Q: The target is the bacterial 3-hydroxyacyl-[acyl-carrier-protein] dehydratase FabZ: MVDINEILNLMPHRYPFLLVDRVIEFEETKRIVAIKNVTINEPFFQGHFPGRPIMPGVLILEAMAQAGGVLAFKSFPGMKGSVFFTGIDGARFRKPVIPGDQLRFVVDVVKHRREIWVFDAKAFVGDDVVAEARIMAMLKQE

The starting nanobody, numbered sequentially along its chain, is: QVQLQESGGGLVQPGGSLRLSCAASGTTSGLIAMGWYRQAPGKERELVASIIRGFMIYYAESVEGRFTISRDNVKNTLYLQMNSLKPEDTAMYYCRDLLSGSWGQGTQVTVSS

Backbone model:
Amino acid sequence: MVDINEILNLMPHRYPFLLVDRVIEFEETKRIVAIKNVTINEPFFQGHFPGRPIMPGVLILEAMAQAGGVLAFKSFPGMKGSVFFTGIDGARFRKPVIPGDQLRFVVDVVKHRREIWVFDAKAFVGDDVVAEARIMAMLKQE
Amino acid sequence: QVQLQESGGGLVQPGGSLRLSCAASGTTSGLIAMGWYRQAPGKERELVASIIRGFMIYYAESVEGRFTISRDNVKNTLYLQMNSLKPEDTAMYYCRDLLSGSWGQGTQVTVSS
């Protein structure tokens, strides 16, 4: 398990842009499972939508990419840097995500080569897939 | 607090082009997570395009290949280049700061012969 304090040490992201609360499974260079609790207090629910709070799907994509970033930086502990996205393939938004949901991100490494990483990512609420994509990123060393 | 002001809308013929601008003020950070939405008469507001960190770009299927989102952090401005416009693109267009939830006032785009 990786708690928020370790995530803050691994990742440069901060409120309100950090979208990963906890890592619950980790397999070095292979796989990460992480969670985010979605609450009524999220700033992105302002105006989205009056009387019908729905998390913007593209922020779920960002959260899955952040989980991939945690996987990469924890797999290579001497590496610190920025996550720099280069592409998204096959993005699907299958169910709305609302306050009270716990998102579970399952991110599998398809390919990595030093700075270039490709992830297959799915987001779940319970047993339901709510979003998925293949995410391509560059993780730059500082 | 982020303030957003759209401009660049107008009347254009089918097949034409427009470039929308969204000037951001009241923030010291870049345009980290931004989106363009549109609302046609009688329809719900829908996401058209988003850009996160300058590189994570998403387009709705209906506009992919025709619209291009970009940003200029020096001018603190978000853009939407709209090419090959169709009557179905007629809508009020809004920019949005995806993290704070702030909306602009909107700019009207009308595509008619």

A: All structures and binding effects here are predictions from computer-modelled interfaces, not measurements.

Q: With the starting design as the template, meaning the best so far, what does L98D in CDR3 do?

A: Predicted affinity is much lower. The binder's L98 lightly brushes the target's F44, V58 and L59, and with aspartate the model finds no reliable binding arrangement. A charge is probably costly to bury among these nonpolar side chains.

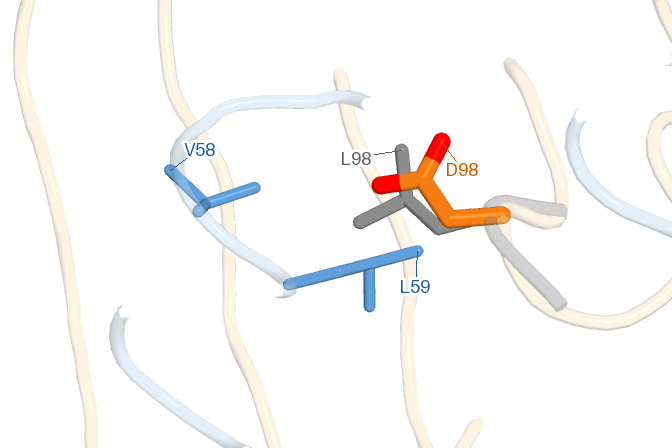
L98D is overlaid on the template's pose, with the old side chain gray, the new one orange and target V58 and L59 blue. Each close-up shows one of several predicted models, with close polar atoms joined by dashes; a bond that most other predictions lack is treated as absent in the text.

Q: What about I52N in CDR2 with L99Q in CDR3?

A: The calculation strongly disfavors the pair. In the template, I52 rests against the target's F17 and E62, and L99 against its P16 and F17. The variant has no dependable placement. Polar amides may cover the F17 ring poorly, though neither substitution can be blamed alone.

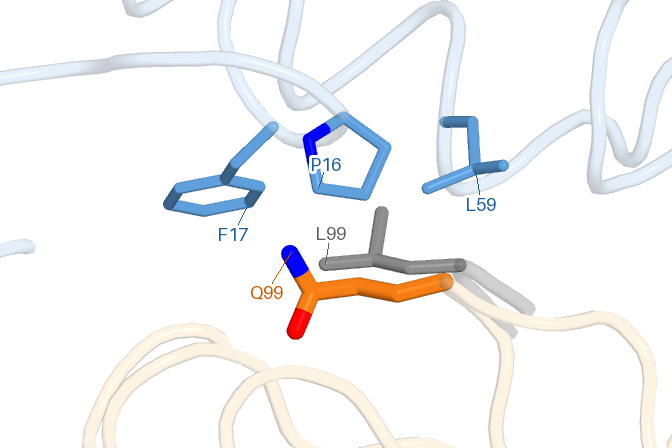
L99Q is superimposed on the template's pose beside target P16, F17 and L59.

Q: How does R53V in CDR2 fare?

A: It is far less likely to bind, by the model. R53 forms a salt bridge with the target's E62, hydrogen-bonds to its H13 and V83 backbone, and lies against its H13, F17 and F85. Valine has neither the reach nor the polar groups for this, which probably explains why no convincing complex emerges.

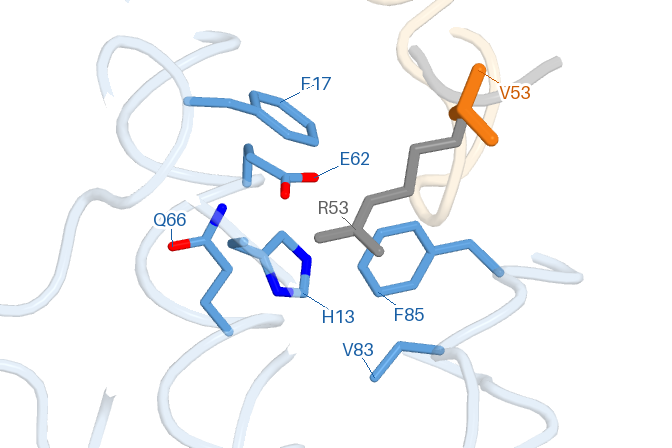
R53V is overlaid on the template's pose among target H13, F17, E62, V83 and F85.

Q: And L99H on its own?

A: It is predicted to diminish binding sharply. Leucine's fit against the target's P16 and F17 gives way to an uncertain binding arrangement. A flat, polar imidazole seems a poor replacement for an aliphatic side chain on this patch.

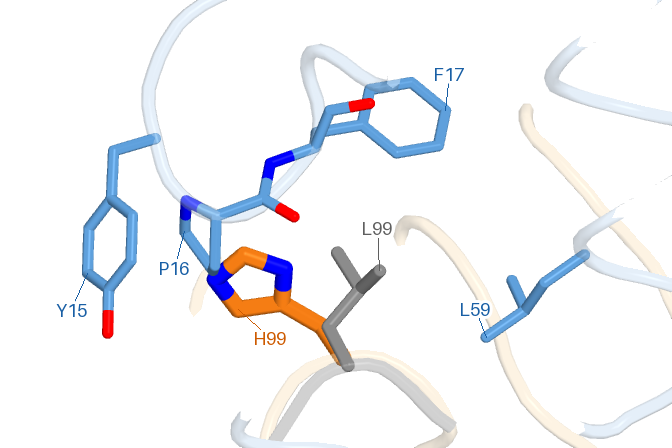
L99H is placed on the template's pose near target Y15, P16, F17 and L59.

Q: What happens with F55Y in CDR2 and R96K in CDR3?

A: The modelled interface deteriorates badly. F55 lies against the target's F84 and F85, while R96 contacts its H48 and hydrogen-bonds to its backbone at F44 and Q46. Both substitutions are chemically conservative, yet the variant cannot be placed reliably. The contacts do not show whether the added hydroxyl or the lost guanidinium is responsible.

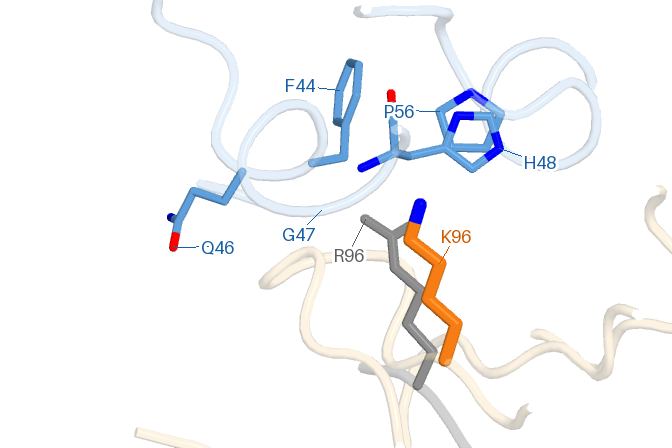
R96K is shown with target F44, Q46, G47, H48 and P56.

Q: What comes of I52R with F55T, both in CDR2?

A: Predicted affinity is far lower, and the binding arrangement is unresolved. The target's E62 neighbors I52 and might seem to invite arginine, but it already pairs with the binder's R53. Arginine may crowd that spot, and threonine removes the ring facing the target's F84 and F85. Either could account for the loss.

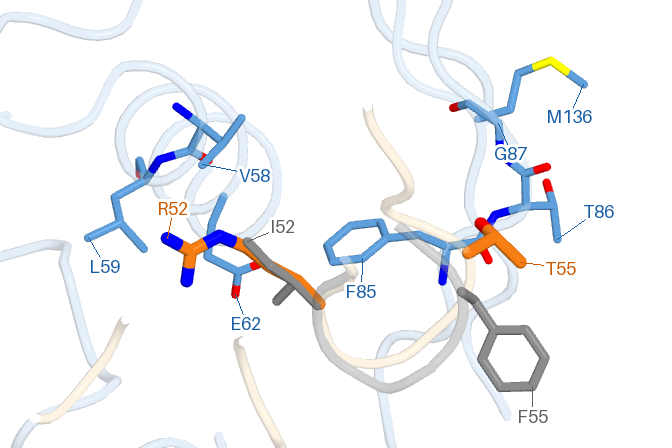
I52R and F55T are overlaid on the template's pose near target V58, L59, E62 and F85.

Q: And F55D together with R96K?

A: This pair is heavily disfavored by the calculation, which gives no trustworthy complex. Aspartate would put a charge where F55 meets the target's F84 and F85, a likely penalty. However, lysine may also alter R96's bonds to the target backbone, so the effects cannot be separated.

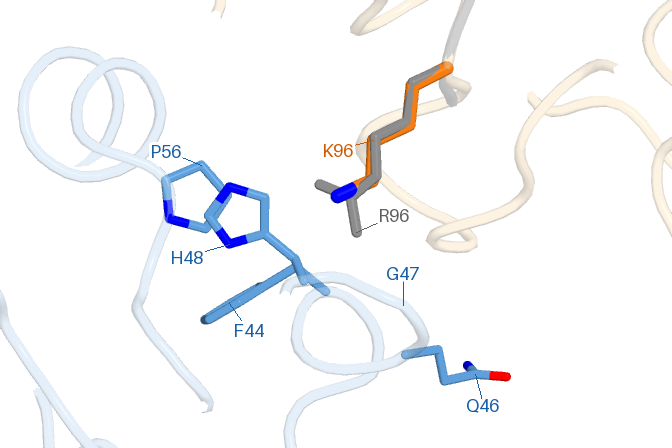
R96K is superimposed on the template's pose beside target F44, Q46, G47 and H48.

Q: What does R53S do?

A: The model makes binding much less likely and settles on no clear placement. Serine can hydrogen-bond, but it is uncharged and probably too short to link the target's H13, E62 and V83 as arginine does. Taken with valine, this suggests that position 53 needs length, positive charge or both.

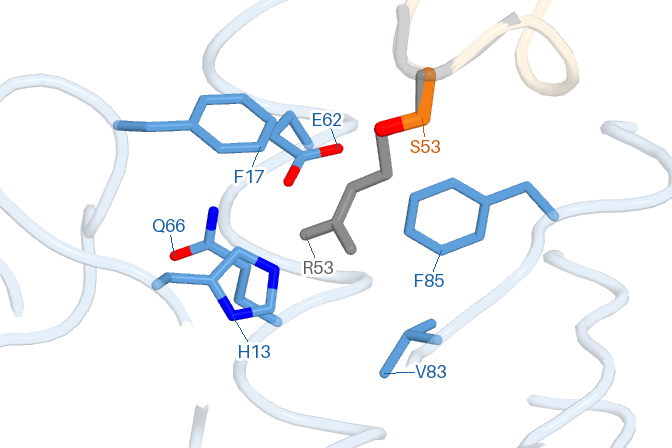
R53S is placed on the template's pose among target H13, F17, E62, V83 and F85.

Q: How about the CDR2 neighbors F55S and M56F?

A: Together they are predicted to diminish binding greatly. M56 nestles among the target's L61, E62, F85 and I88, where a rigid ring may fit less well than flexible methionine. Serine also gives up F55's aromatic contact with the target's F84 and F85. With no reliable complex and two substitutions, the cause stays open.

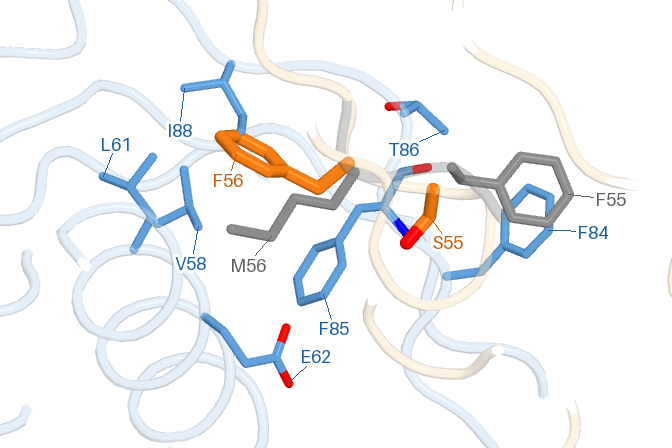
M56F and F55S are overlaid on the template's pose near target L61, E62, F84, F85 and I88.

Q: What is the outcome for R96D?

A: Predicted affinity drops steeply, and the nanobody's placement becomes uncertain. Arginine donates hydrogen bonds to the target backbone at F44 and Q46, which aspartate cannot do. A negative charge facing those carbonyl oxygens may be unfavorable in itself, so the trial does not establish how much the bonds are worth.

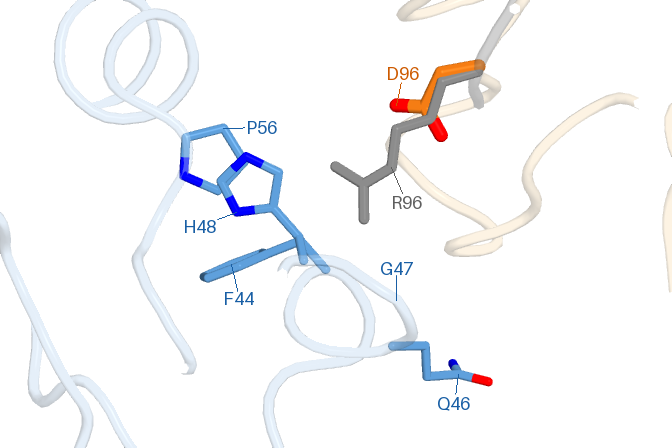
R96D is superimposed on the template's pose with target F44, Q46, G47 and H48.

Q: And M56W alone?

A: The modelled interface deteriorates severely, leaving no credible arrangement. The space methionine occupies between the target's L61, E62, F85 and I88 probably cannot take a bulky indole. Being hydrophobic does not appear to be enough here.

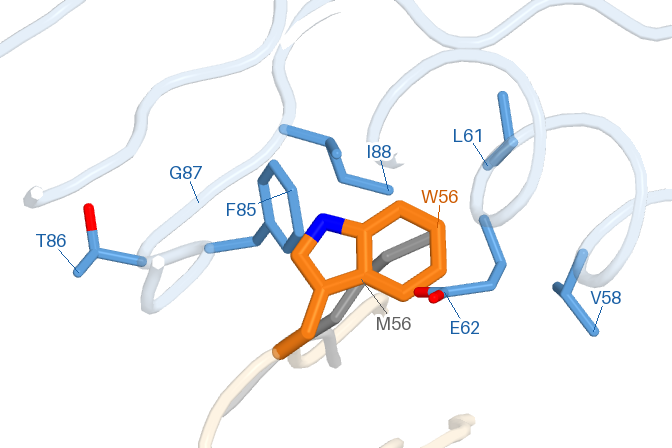
M56W is shown among target V58, L61, E62, F85 and I88.

Q: What does S50D in CDR2 bring?

A: The calculation disfavors it by a wide margin. The small S50 sits against the target's V58, whereas the aspartate variant has no well-defined placement. The likely cost is stripping water from a carboxylate beside a nonpolar side chain.

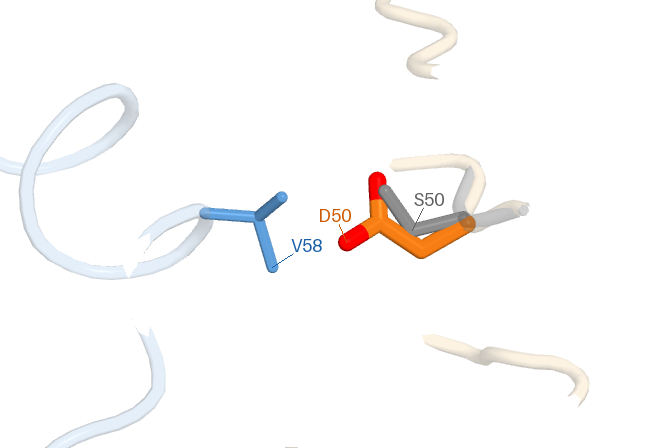
S50D is overlaid on the template's pose next to target V58.

Q: How do L98I and S100H in CDR3 fare?

A: The modelled interface improves, and this variant becomes the template. Where leucine only grazes the target, I98 fits against its P56, V58 and L59. H100 keeps serine's hydrogen bond to the target's Q46, made through the binder's backbone. Isoleucine's different branching plausibly gives the snugger fit behind the gain, but neither substitution is tested alone.

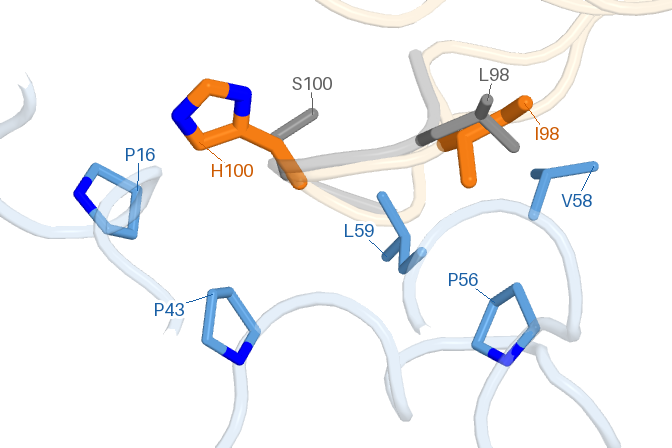
L98I and S100H are shown with target P16, P43, P56, V58 and L59.

Q: On that template, what about L99M with G101A in CDR3?

A: Predicted affinity is much lower. M99 keeps leucine's contacts with the target's P16 and F17 and its backbone bond to F44, and adds packing against L19, F44 and L59. G101 only skims the target's P43 and Q46, while A101 presses against its F44, Q46 and G47. Elsewhere, the binder's Y37 gains a hydrogen bond to the target's H48, and H100 loses its bond to the target's Q46. The extra bulk may strain the loop, but the contacts do not readily explain so large a loss.

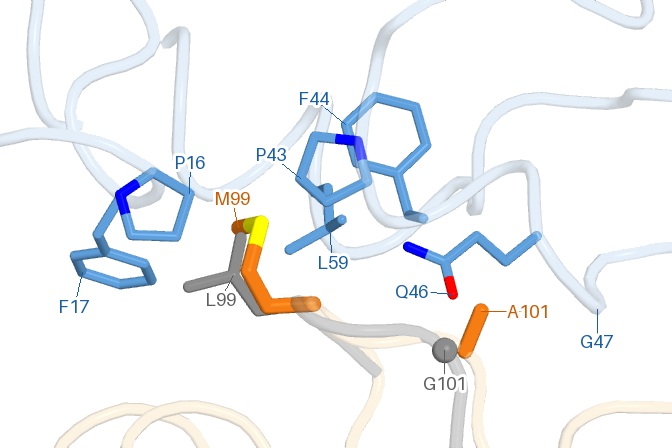
L99M and G101A appear beside target P16, F17, F44, Q46, G47 and L59.

Q: What does Y58F in CDR2 do?

A: It is predicted to diminish binding substantially. The binder's Y58 lies against the target's V58, A91 and F93, and phenylalanine keeps V58 and F93 but loses A91. The hydroxyl may help fill this site, although no hydrogen bond is seen for it and the size of the effect is unexplained.

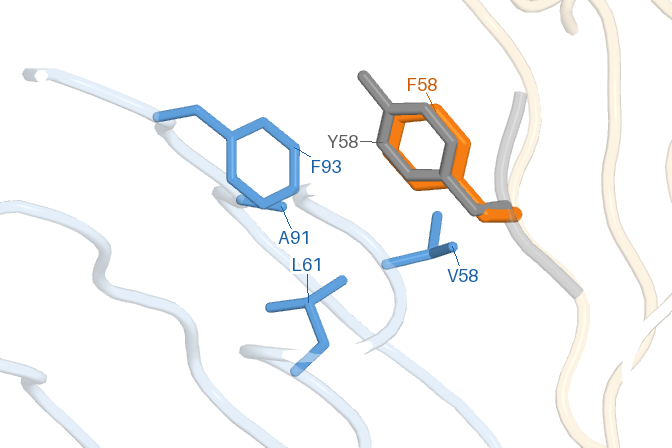
Y58F is shown with target V58, L61, A91 and F93.

Q: And R96L in CDR3?

A: Predicted affinity is higher, so R96L joins L98I and S100H in the template. Leucine gives up arginine's hydrogen bonds to the target's F44 and Q46 and hardly reaches its H48. Meanwhile, the binder's G101 gains a backbone-to-backbone bond with the target's G47, and framework W103 gains contact with the target's F49. A smaller, neutral residue may let the neighboring chain settle closer. This suggests that R96D, on the earlier template, suffers from its charge more than from the lost bonds.

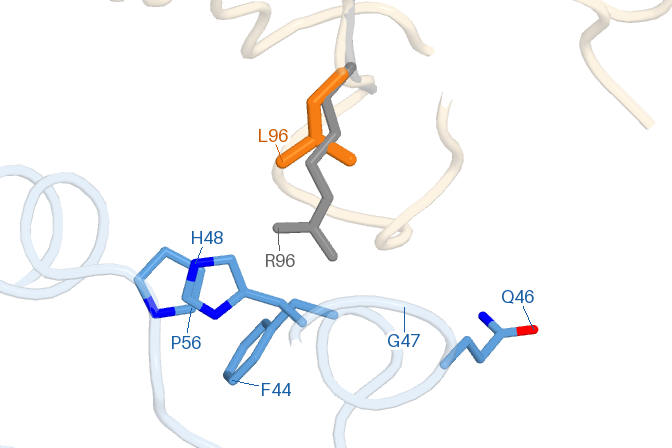
R96L appears with target F44, Q46, G47, H48 and P56.

Q: What happens with L99G?

A: It is less likely to bind than the template, by the model. Glycine keeps the backbone bond to the target's F44 but loses leucine's contacts with P16, F17 and L59. The binder's I52 and R53 also come away from the target's F17, and R53 from its F85, so L99 seems to help seat CDR2 as well.

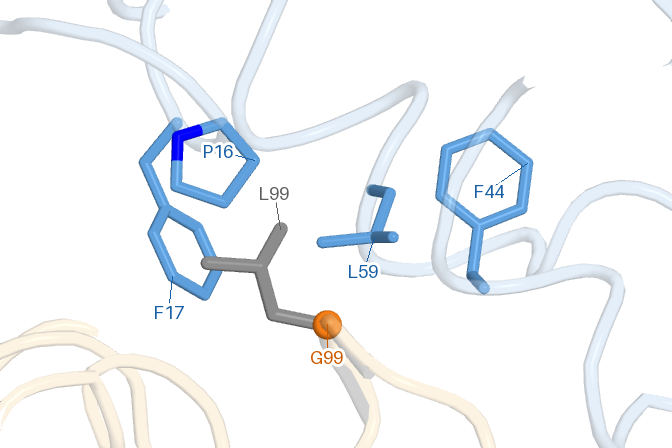
L99G is shown beside target P16, F17, F44 and L59.

Q: And L99R?

A: The calculation strongly disfavors it and yields no dependable complex. Arginine would bring a long, charged side chain to leucine's place against the target's P16, F17 and L59. Judging from glycine and histidine too, a bulky polar occupant appears more disruptive here than a gap.

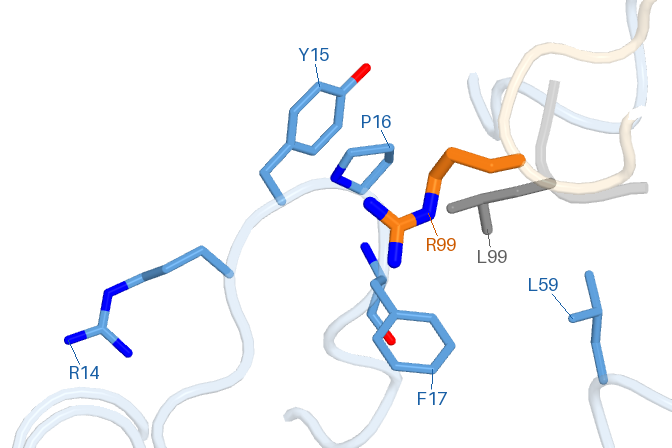
L99R is overlaid on the template's pose near target R14, Y15, P16, F17 and L59.

Q: Which design is best overall?

A: The one carrying R96L, L98I and S100H. Its predicted affinity is far higher than the starting design's, and its interface is modelled with confidence.

Its sequence is: QVQLQESGGGLVQPGGSLRLSCAASGTTSGLIAMGWYRQAPGKERELVASIIRGFMIYYAESVEGRFTISRDNVKNTLYLQMNSLKPEDTAMYYCLDILHGSWGQGTQVTVSS

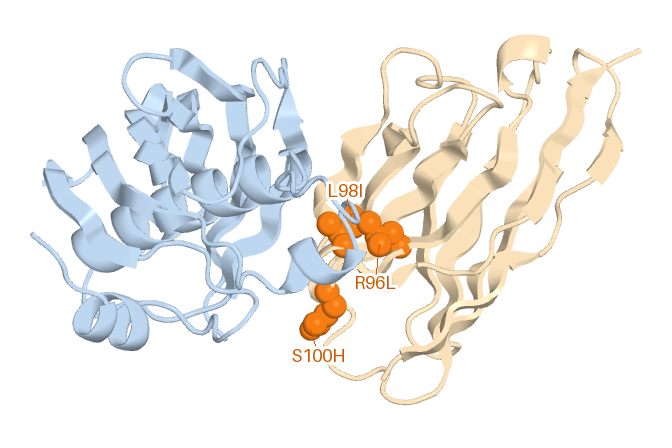
The final complex shows the target in pale blue and the binder in pale orange, with side chains that differ from the start as orange spheres.

Q: What does this target want from a binder?

A: The predictions favor a closely fitted, largely nonpolar surface built from CDR2 and CDR3. In CDR2, they favor arginine at 53 to pair with the target's E62, flexible methionine at 56, tyrosine at 58 and a small, neutral serine at 50. I52 and F55 cover target phenylalanines, though the case for keeping them rests on paired substitutions.

In CDR3, the model prefers leucine at 99 against the target's P16, F17 and L59, isoleucine at 98 accompanied by H100, and neutral leucine at 96. The backbone of binder residues 99 to 101 hydrogen-bonds to the target's F44, Q46 and G47. Framework Y37, E44 and W103 also meet the target, but no trial tests them.

The predictions argue against aspartate at 50, 96 or 98, a short side chain at 53, a large ring at 56, removing the hydroxyl at 58, and polar residues or glycine at 99. They also disfavor combining M99 with A101, despite the added contacts.